# Shaping a minibinder against a Cryobacterium monooxygenase

A cysteine sits in a loop of the antibiotic biosynthesis monooxygenase from Cryobacterium, its backbone available for hydrogen bonding. This loop and the surface around it are the target of a 74-residue helical minibinder. All structures and binding effects here, however believable, are computed rather than measured.

Target sequence: MLEYTTFFWSVKVCQIDYAQPISRDLNLFGALVPITAFLDIHVKPESLAEAPDVIHDTLLATRAFDGCLGVDVLVDTEDPTHFVLVEKWISLDHDTAYRTYRAGPGKSSLGTILSGTPVLTKFEIATDI

Starting binder: QHYSLEELEEIRSLYEQRIANLRKVLADLERELKKNPNSSVSQAQIDYVRARLEKAEAEYEAVTREMERLAQQQ

Computed backbone of the complex, before any changes:
């Protein structure tokens, strides 16, 4: 199976359907609740030199994934091994689909440079504050 | 499913953010290709992201057309 043409994209995404009024990639019943996800990671000290490239390559697929609004890479000012990936998603459904992709066909090499288990937390924007 | 103009405006704003994100990714890849013009992997990545950008732009246009249709019903 070709990595750049994943099974998710092999048949159904080759064709732009201009007759569709709204993309079916949006779950519009729940789609109006954007999600901010924080992926808290620690890089092995011996992997720090390669970490920018590994994270960049990993995030290429993330940033292009359906529903991704962008990803910021934060580095802890007091611990250079500590990174937080701030991911913004159109909806929880998009975030869930991305996590499923990474657990299966989209498994990345990011785990190979980490000193521990990543911590993922998810938030909605509080519009009433 | 029937969406109000306000709901469609929110959806279009999300697609605008996605398009802006994909354009930044594409610009970054094009910059990297200039640094290493022999990288066939970088060109494949550019083609992939460009296809995603075109899809997102088409989705933005589809939402815009629906907003125009609803405005004409007023």
């Amino acid at each position: 199976m070709l990595e750049y043409t994943t099974f998710f994209w092999s048949v159904k995404v080759c064709q732009i359907d201009y007759a569709q009024p709204i993309s079916r990639d949006l779950n519009l019943f729940g789609a109006l609740v954007p999600i901010t996800a924080f992926l808290d990671i620690h890089v092995k000290p011996e992997s720090l030199a390669e970490a920018p490239d590994v994270i960049h390559d990993t995030l290429l697929a993330t940033r292009a994934f359906d529903g991704c609004l962008g990803v910021d890479v934060l580095v802890d000012t007091e611990d250079p091994t500590h990174f937080v990936l701030v991911e913004k998603w159109i909806s929880l459904d998009h975030d869930t689909a991305y996590r499923t992709y990474r657990a299966g066909p989209g498994k990345s090499s990011l785990g190979t440079i980490l000193s521990g288990t990543p911590v993922l937390t998810k938030f909605e924007i509080a519009t009433d504050i | 499913q029937h969406y109000s103009l306000e709901e469609l405006e929110e959806i279009r704003s999300l697609y605008e953010q996605r398009i802006a994100n994909l354009r930044k990714v594409l610009a970054d890849l094009e910059r990297e290709l200039k640094k290493n013009p022999n990288s066939s992997v970088s060109q494949a990545q550019i083609d992939y992201v460009r296809a995603r950008l075109e899809k997102a732009e088409a989705e933005y246009e589809a939402v815009t057309r629906e907003m125009e249709r609803l405005a004409q019903q007023q």

On the binder's first helix, Arg18 and Asn21 hydrogen-bond to the target backbone at and around that cysteine, Cys68, while Ile11, Leu14, Leu22, Val25 and Leu29 supply nonpolar packing. The second helix forms salt bridges to target Asp25 and Asp66. Each design modifies the current lead, initially this starting binder.

## Design 1: R18K

What happens when lysine replaces Arg18 on the binder's first helix?

Result: The modelled interface deteriorates sharply. Arginine hydrogen-bonds to the backbone of target Ala64, Phe65 and Cys68, whereas the lysine variant cannot be placed reliably. Positive charge alone is apparently insufficient.

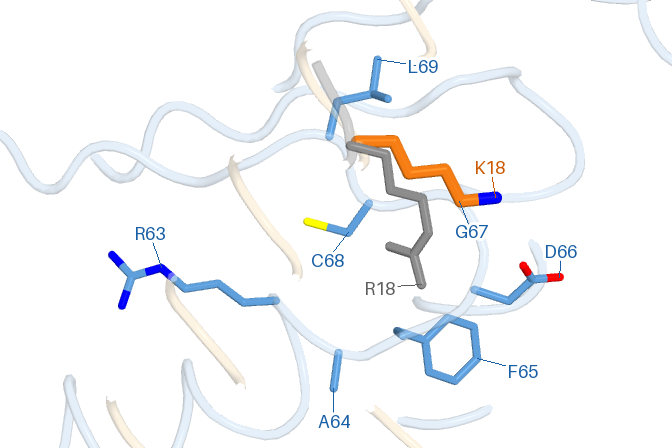
R18K near target Ala64, Phe65 and Cys68, with the old side chain gray, the new one orange and target residues blue. Dashes in these pictures mark polar contacts in a single prediction; the text goes by what most predictions agree on, which may be fewer bonds.

## Design 2: Q45R

How does arginine fare in place of Gln45 on the binder's second helix?

Result: Predicted affinity increases, making this the current lead. Glutamine only grazes target Leu60; arginine rests against it and forms a salt bridge with target Asp57, a plausible source of the gain. The binder also shifts, adding hydrogen bonds from its Glu32 to target His56 and its Lys55 to the target's Tyr18 backbone.

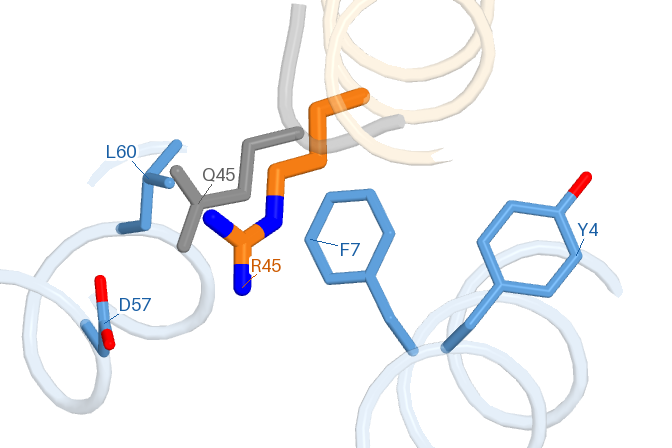
Q45R beside target Asp57 and Leu60.

## Design 3: R18T+S40L+V41F

What if the binder takes threonine at 18, leucine at loop position 40 and phenylalanine at second-helix position 41?

Result: The calculation strongly disfavors the combination. No dependable binding arrangement emerges. Of the binder residues replaced, only Arg18 has steady target contacts, making its replacement a suspect, though not an isolated cause.

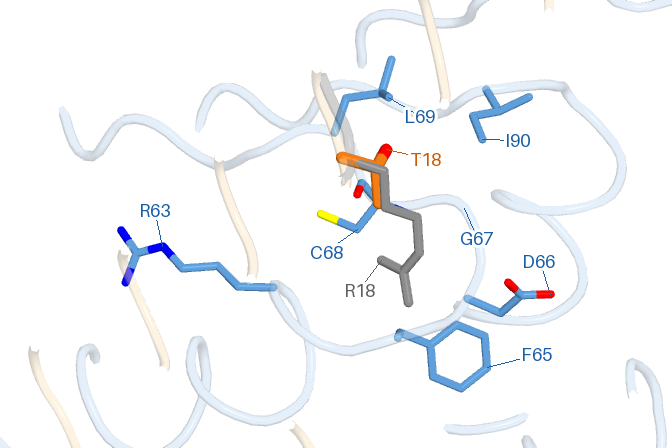
R18T laid onto the earlier pose, near target Phe65, Cys68 and Ile90.

## Design 4: Y3L

Does changing the binder's loop residue Tyr3 to leucine matter?

Result: Predicted affinity is about the same, and the current lead stays. Tyrosine touches target Leu26 and hydrogen-bonds to its backbone, while leucine finds no lasting partner. Those contacts seem dispensable.

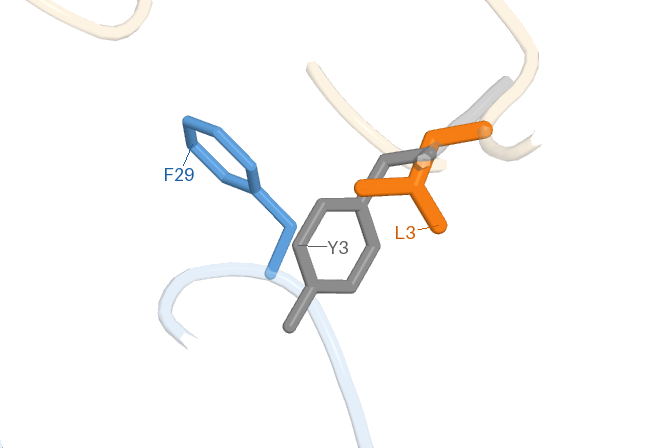
Y3L near target Phe29, with the old binder laid onto the new pose.

## Design 5: R18A

What follows from trimming binder Arg18 to alanine?

Result: The design roughly matches the current lead in silico and is not kept. Arginine's hydrogen bonds vanish, and alanine merely brushes target Cys68, Leu69 and Ile90. The binder shifts and its Arg52 meets target Asp66, perhaps compensating. The contacts do not explain why alanine is tolerated when lysine is not.

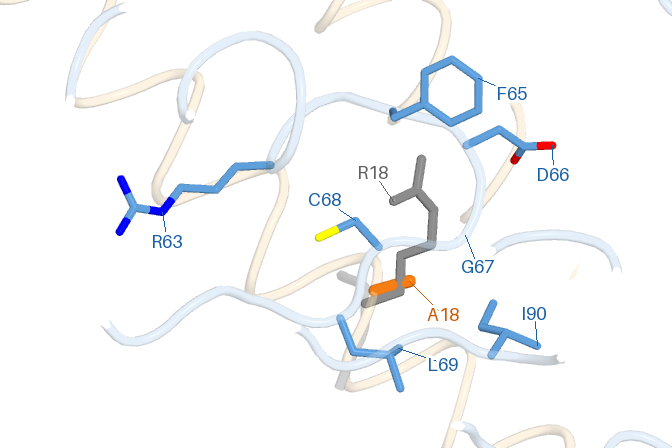
R18A near target Cys68, Leu69 and Ile90.

## Design 6: Y3L+R45A+Y48W

How does the binder respond to leucine at 3 together with alanine at 45 and tryptophan at 48?

Result: It underperforms badly in silico. Binder Leu3 touches target Leu26 without tyrosine's hydrogen bond, and Ala45 gives up target Asp57 and Leu60 for Trp9. Binder Trp48 retains the contact with target Ala64 and adds Trp9, Val13 and Cys14. The extra packing may not repay the lost interactions.

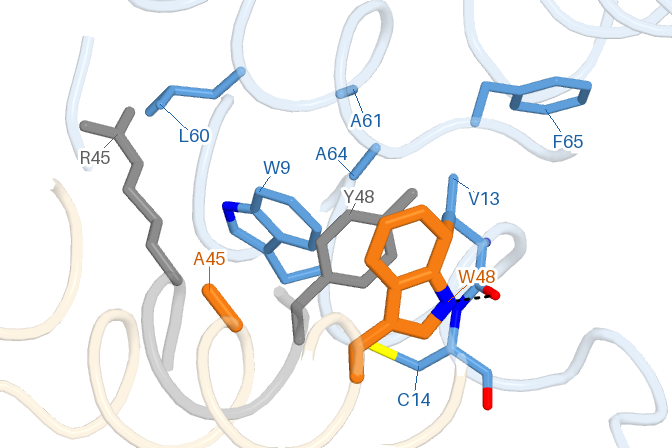
Y48W and R45A among target Trp9, Val13, Cys14, Leu60 and Ala64.

## Design 7: L22Y+L29F+V63W

What do aromatic replacements on both binder helices bring?

Result: Predicted affinity decreases steeply, and the binder's placement becomes uncertain. In the current lead, Leu22 and Leu29 lie against target Ala64 and Leu60, while Val63 skims target Ile22 and Leu26. Rings may be too bulky here, but no single replacement can be blamed.

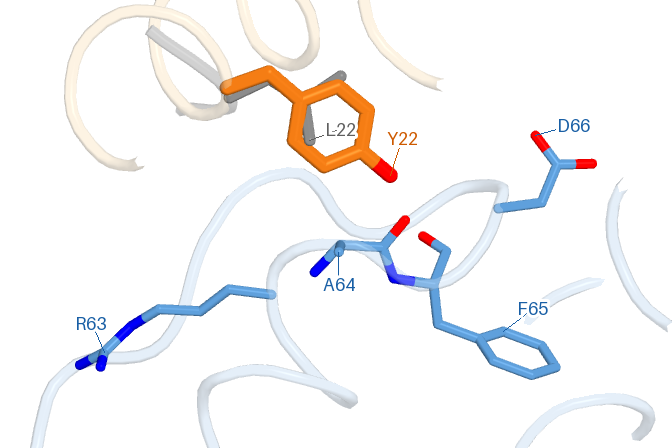
L22Y laid onto the earlier pose, beside target Arg63, Ala64 and Phe65.

## Design 8: E32F

What is the effect of phenylalanine in place of Glu32 on the binder's first helix?

Result: This replacement is disfavored by the calculation. Glutamate hydrogen-bonds to target His56; phenylalanine lacks the necessary polar group and makes no stable contact. The pose also shifts, separating binder Arg45 from target Leu60, which may add to the cost.

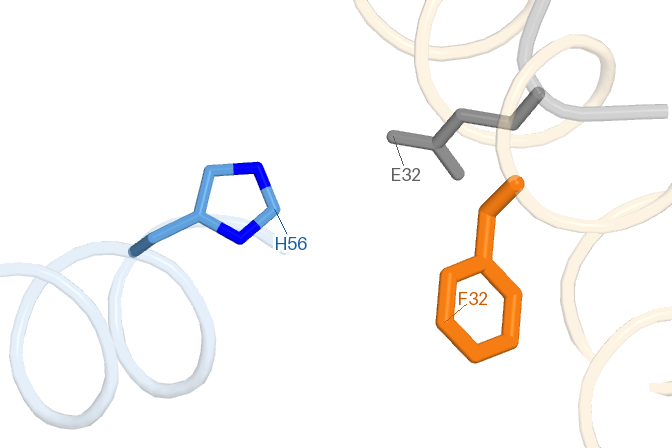
E32F near target His56.

## Design 9: E66S

How does serine compare with Glu66 on the binder's second helix?

Result: The calculation has no clear preference, so glutamate stays. It has no steady target partner, and serine only just reaches target Leu26, suggesting a peripheral position.

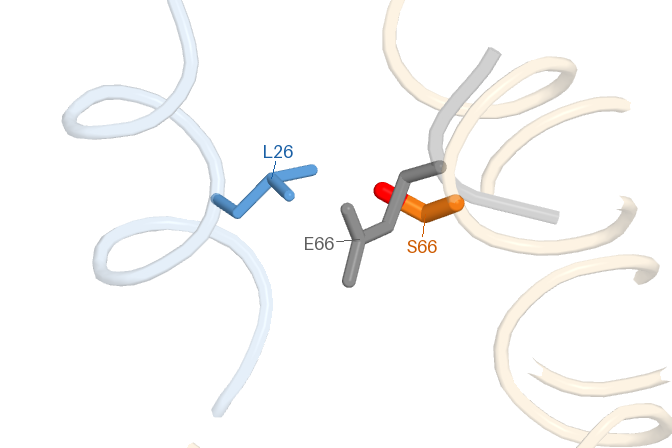
E66S near target Leu26.

## Design 10: Q1E+N21D+E59L

What if the binder gains acids at 1 and 21 and trades Glu59 for leucine?

Result: The modelled interface deteriorates. The binder docks differently: its residue 1 leaves target Asn27, and its residue 59 moves from target Ile22 to Ile90. Binder Asn21's hydrogen bonds to the target backbone at Arg63 and Cys68 disappear, leaving Asp21 grazing target Val13. Aspartate lacks the amide's hydrogen-bond donor, one possible cause.

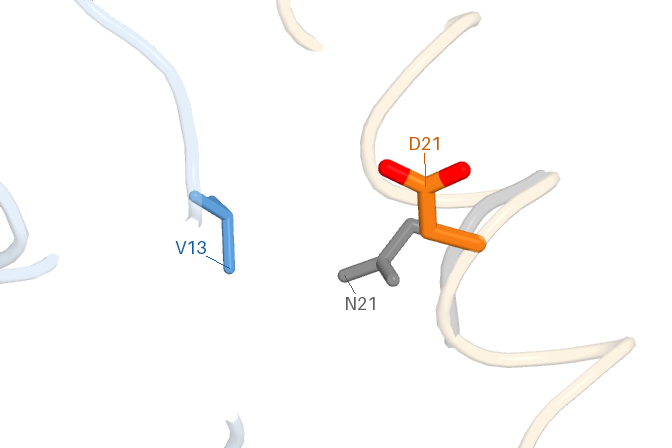
N21D near target Val13, with the old binder laid onto the new pose.

## Design 11: R18D

What does reversing the charge at binder position 18 do?

Result: A large decrease in predicted affinity follows. Aspartate loses arginine's backbone hydrogen bonds and scarcely reaches target Cys68 and Leu69. Since alanine sheds those bonds harmlessly, the likelier problem is negative charge near the target's carbonyl oxygens and Asp66.

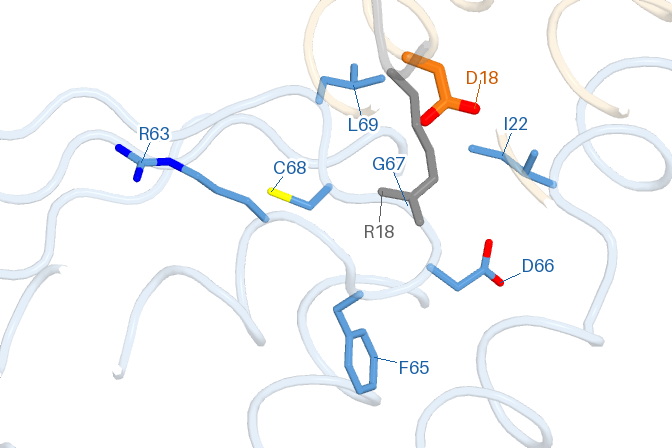
R18D near target Asp66, Cys68 and Leu69.

## Design 12: Q17N

How does shortening the binder's first-helix Gln17 by one carbon play out?

Result: The design underperforms in silico by a wide margin. Asparagine contacts target Leu69 more fully than glutamine does, but the binder shifts, losing hydrogen bonds from its Asn21 to target Cys68 and its Glu32 to target His56. The damage may therefore be indirect.

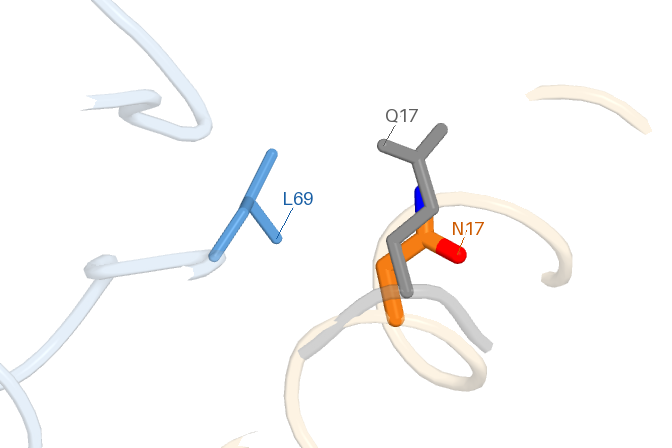
Q17N beside target Leu69.

## Design 13: A62F

What happens when Ala62 on the binder's second helix grows into phenylalanine?

Result: Predicted affinity hardly moves, and the current lead stands. Alanine's contact with target Ile22 gives way to a ring contact with target Leu26, seemingly an even exchange of nonpolar partners.

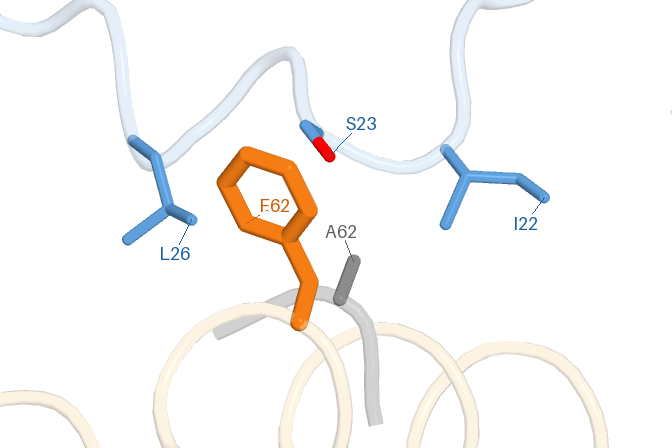
A62F near target Ile22, Ser23 and Leu26.

## Design 14: L8Y+I11P+R52L

How do tyrosine and proline in the binder's first helix combine with leucine in its second?

Result: Together they decrease predicted affinity. Binder positions 8 and 11 move from target Leu26 and Leu32 to Phe29. Binder Leu52 still touches target Ala64 but loses arginine's hydrogen bond to its backbone. Proline may also strain the helix, though its effect is not isolated.

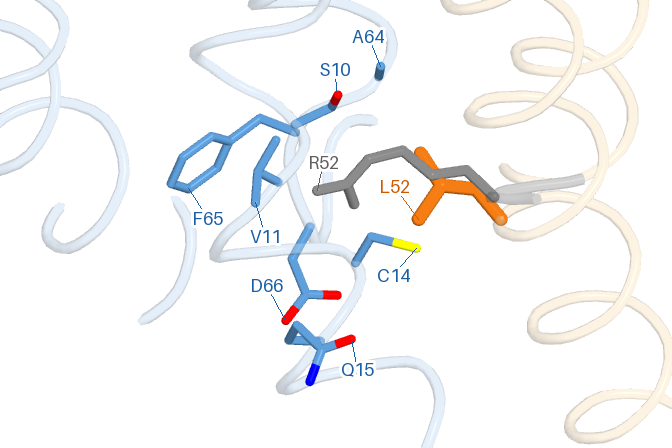
R52L near target Ala64, Phe65 and Asp66.

## Design 15: R52S

What about replacing binder Arg52 alone, with serine?

Result: The modelled interface is about as good as before, and the replacement is not kept. Serine loses the hydrogen bond and most of the packing with target Ala64, so neither appears essential.

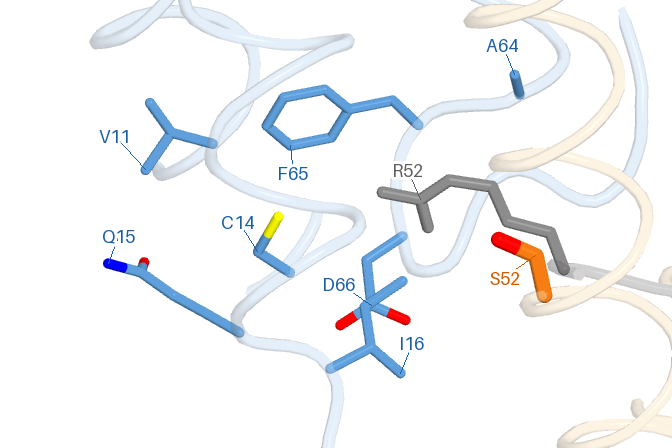
R52S near target Cys14, Ala64 and Asp66.

## Design 16: Y3L+R18N+R52N

What comes of pairing binder Leu3 with asparagines at 18 and 52?

Result: This design outperforms the current lead in silico and takes its place. Binder Asn18 hydrogen-bonds to the target's Cys68 backbone and touches its Ile90. Binder Asn52 keeps the bond to target Ala64 and meets Asp66, while binder Leu3 settles on target Phe29. Compact amides may suit this backbone-rich surface, but the credit belongs to the combination. As the pose shifts, binder Asp28 and Glu32 lose target His56, and binder Leu29 loses target Leu60.

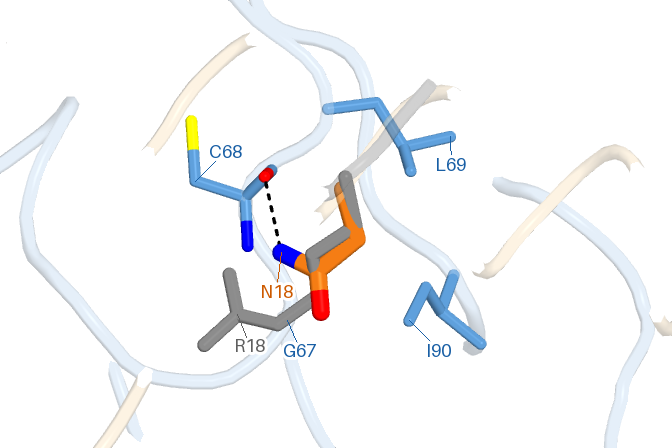
R18N near target Cys68 and Ile90, with the old binder laid onto the new pose.

## Design 17: D28E

What does lengthening the binder's first-helix Asp28 to glutamate change?

Result: The modelled interface improves, giving a new current lead. Aspartate has no steady partner in the preceding pose, whereas glutamate hydrogen-bonds to target His56 as the binder shifts. The extra carbon probably supplies the reach.

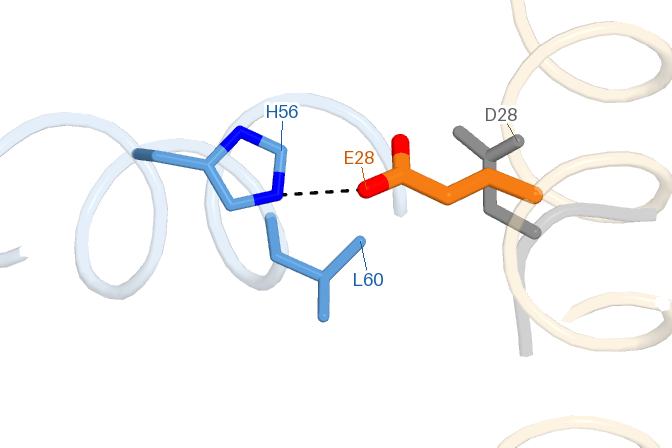
D28E beside target His56 and Leu60.

## What this target wants from a binder

The best design carries Y3L+R18N+D28E+Q45R+R52N. It far outperforms the start in silico, with a confidently predicted interface.

Final binder: QHLSLEELEEIRSLYEQNIANLRKVLAELERELKKNPNSSVSQARIDYVRANLEKAEAEYEAVTREMERLAQQQ

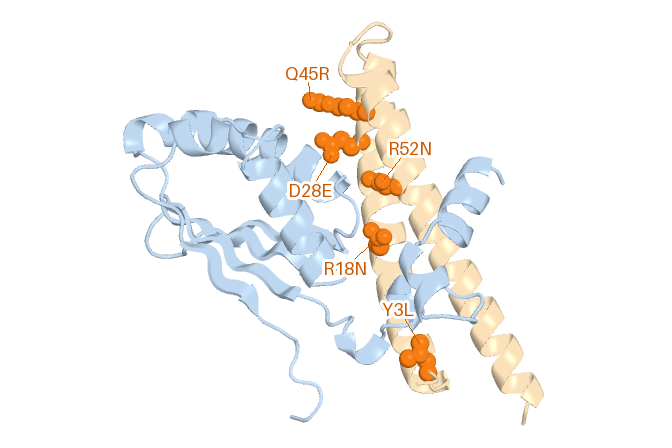
The final complex, with the target pale blue, the binder pale orange and side chains that differ from the start as orange spheres.

The predictions favor neutral amides facing the target backbone around Arg63, Ala64 and Cys68, supplied by binder Asn18, Asn21 and Asn52. Nonpolar packing surrounds them: binder Leu3, Ile11 and Leu14 cover target Phe29, Leu32 and Pro34, while binder Leu22, Val25, Leu29 and Tyr48 cover the target helix from Leu60 to Ala64. Glutamate at binder position 28 reaches target His56. Arginine is favored at binder position 45, although its salt bridge is not among the final contacts.

On the binder, the predictions argue against lysine or aspartate at 18, asparagine at 17 and phenylalanine at 32. Aromatics at 22 and 29, aspartate at 21, proline at 11, threonine at 18 and tryptophan at 48 warrant more tentative caution, since each is disfavored only in combination with other replacements.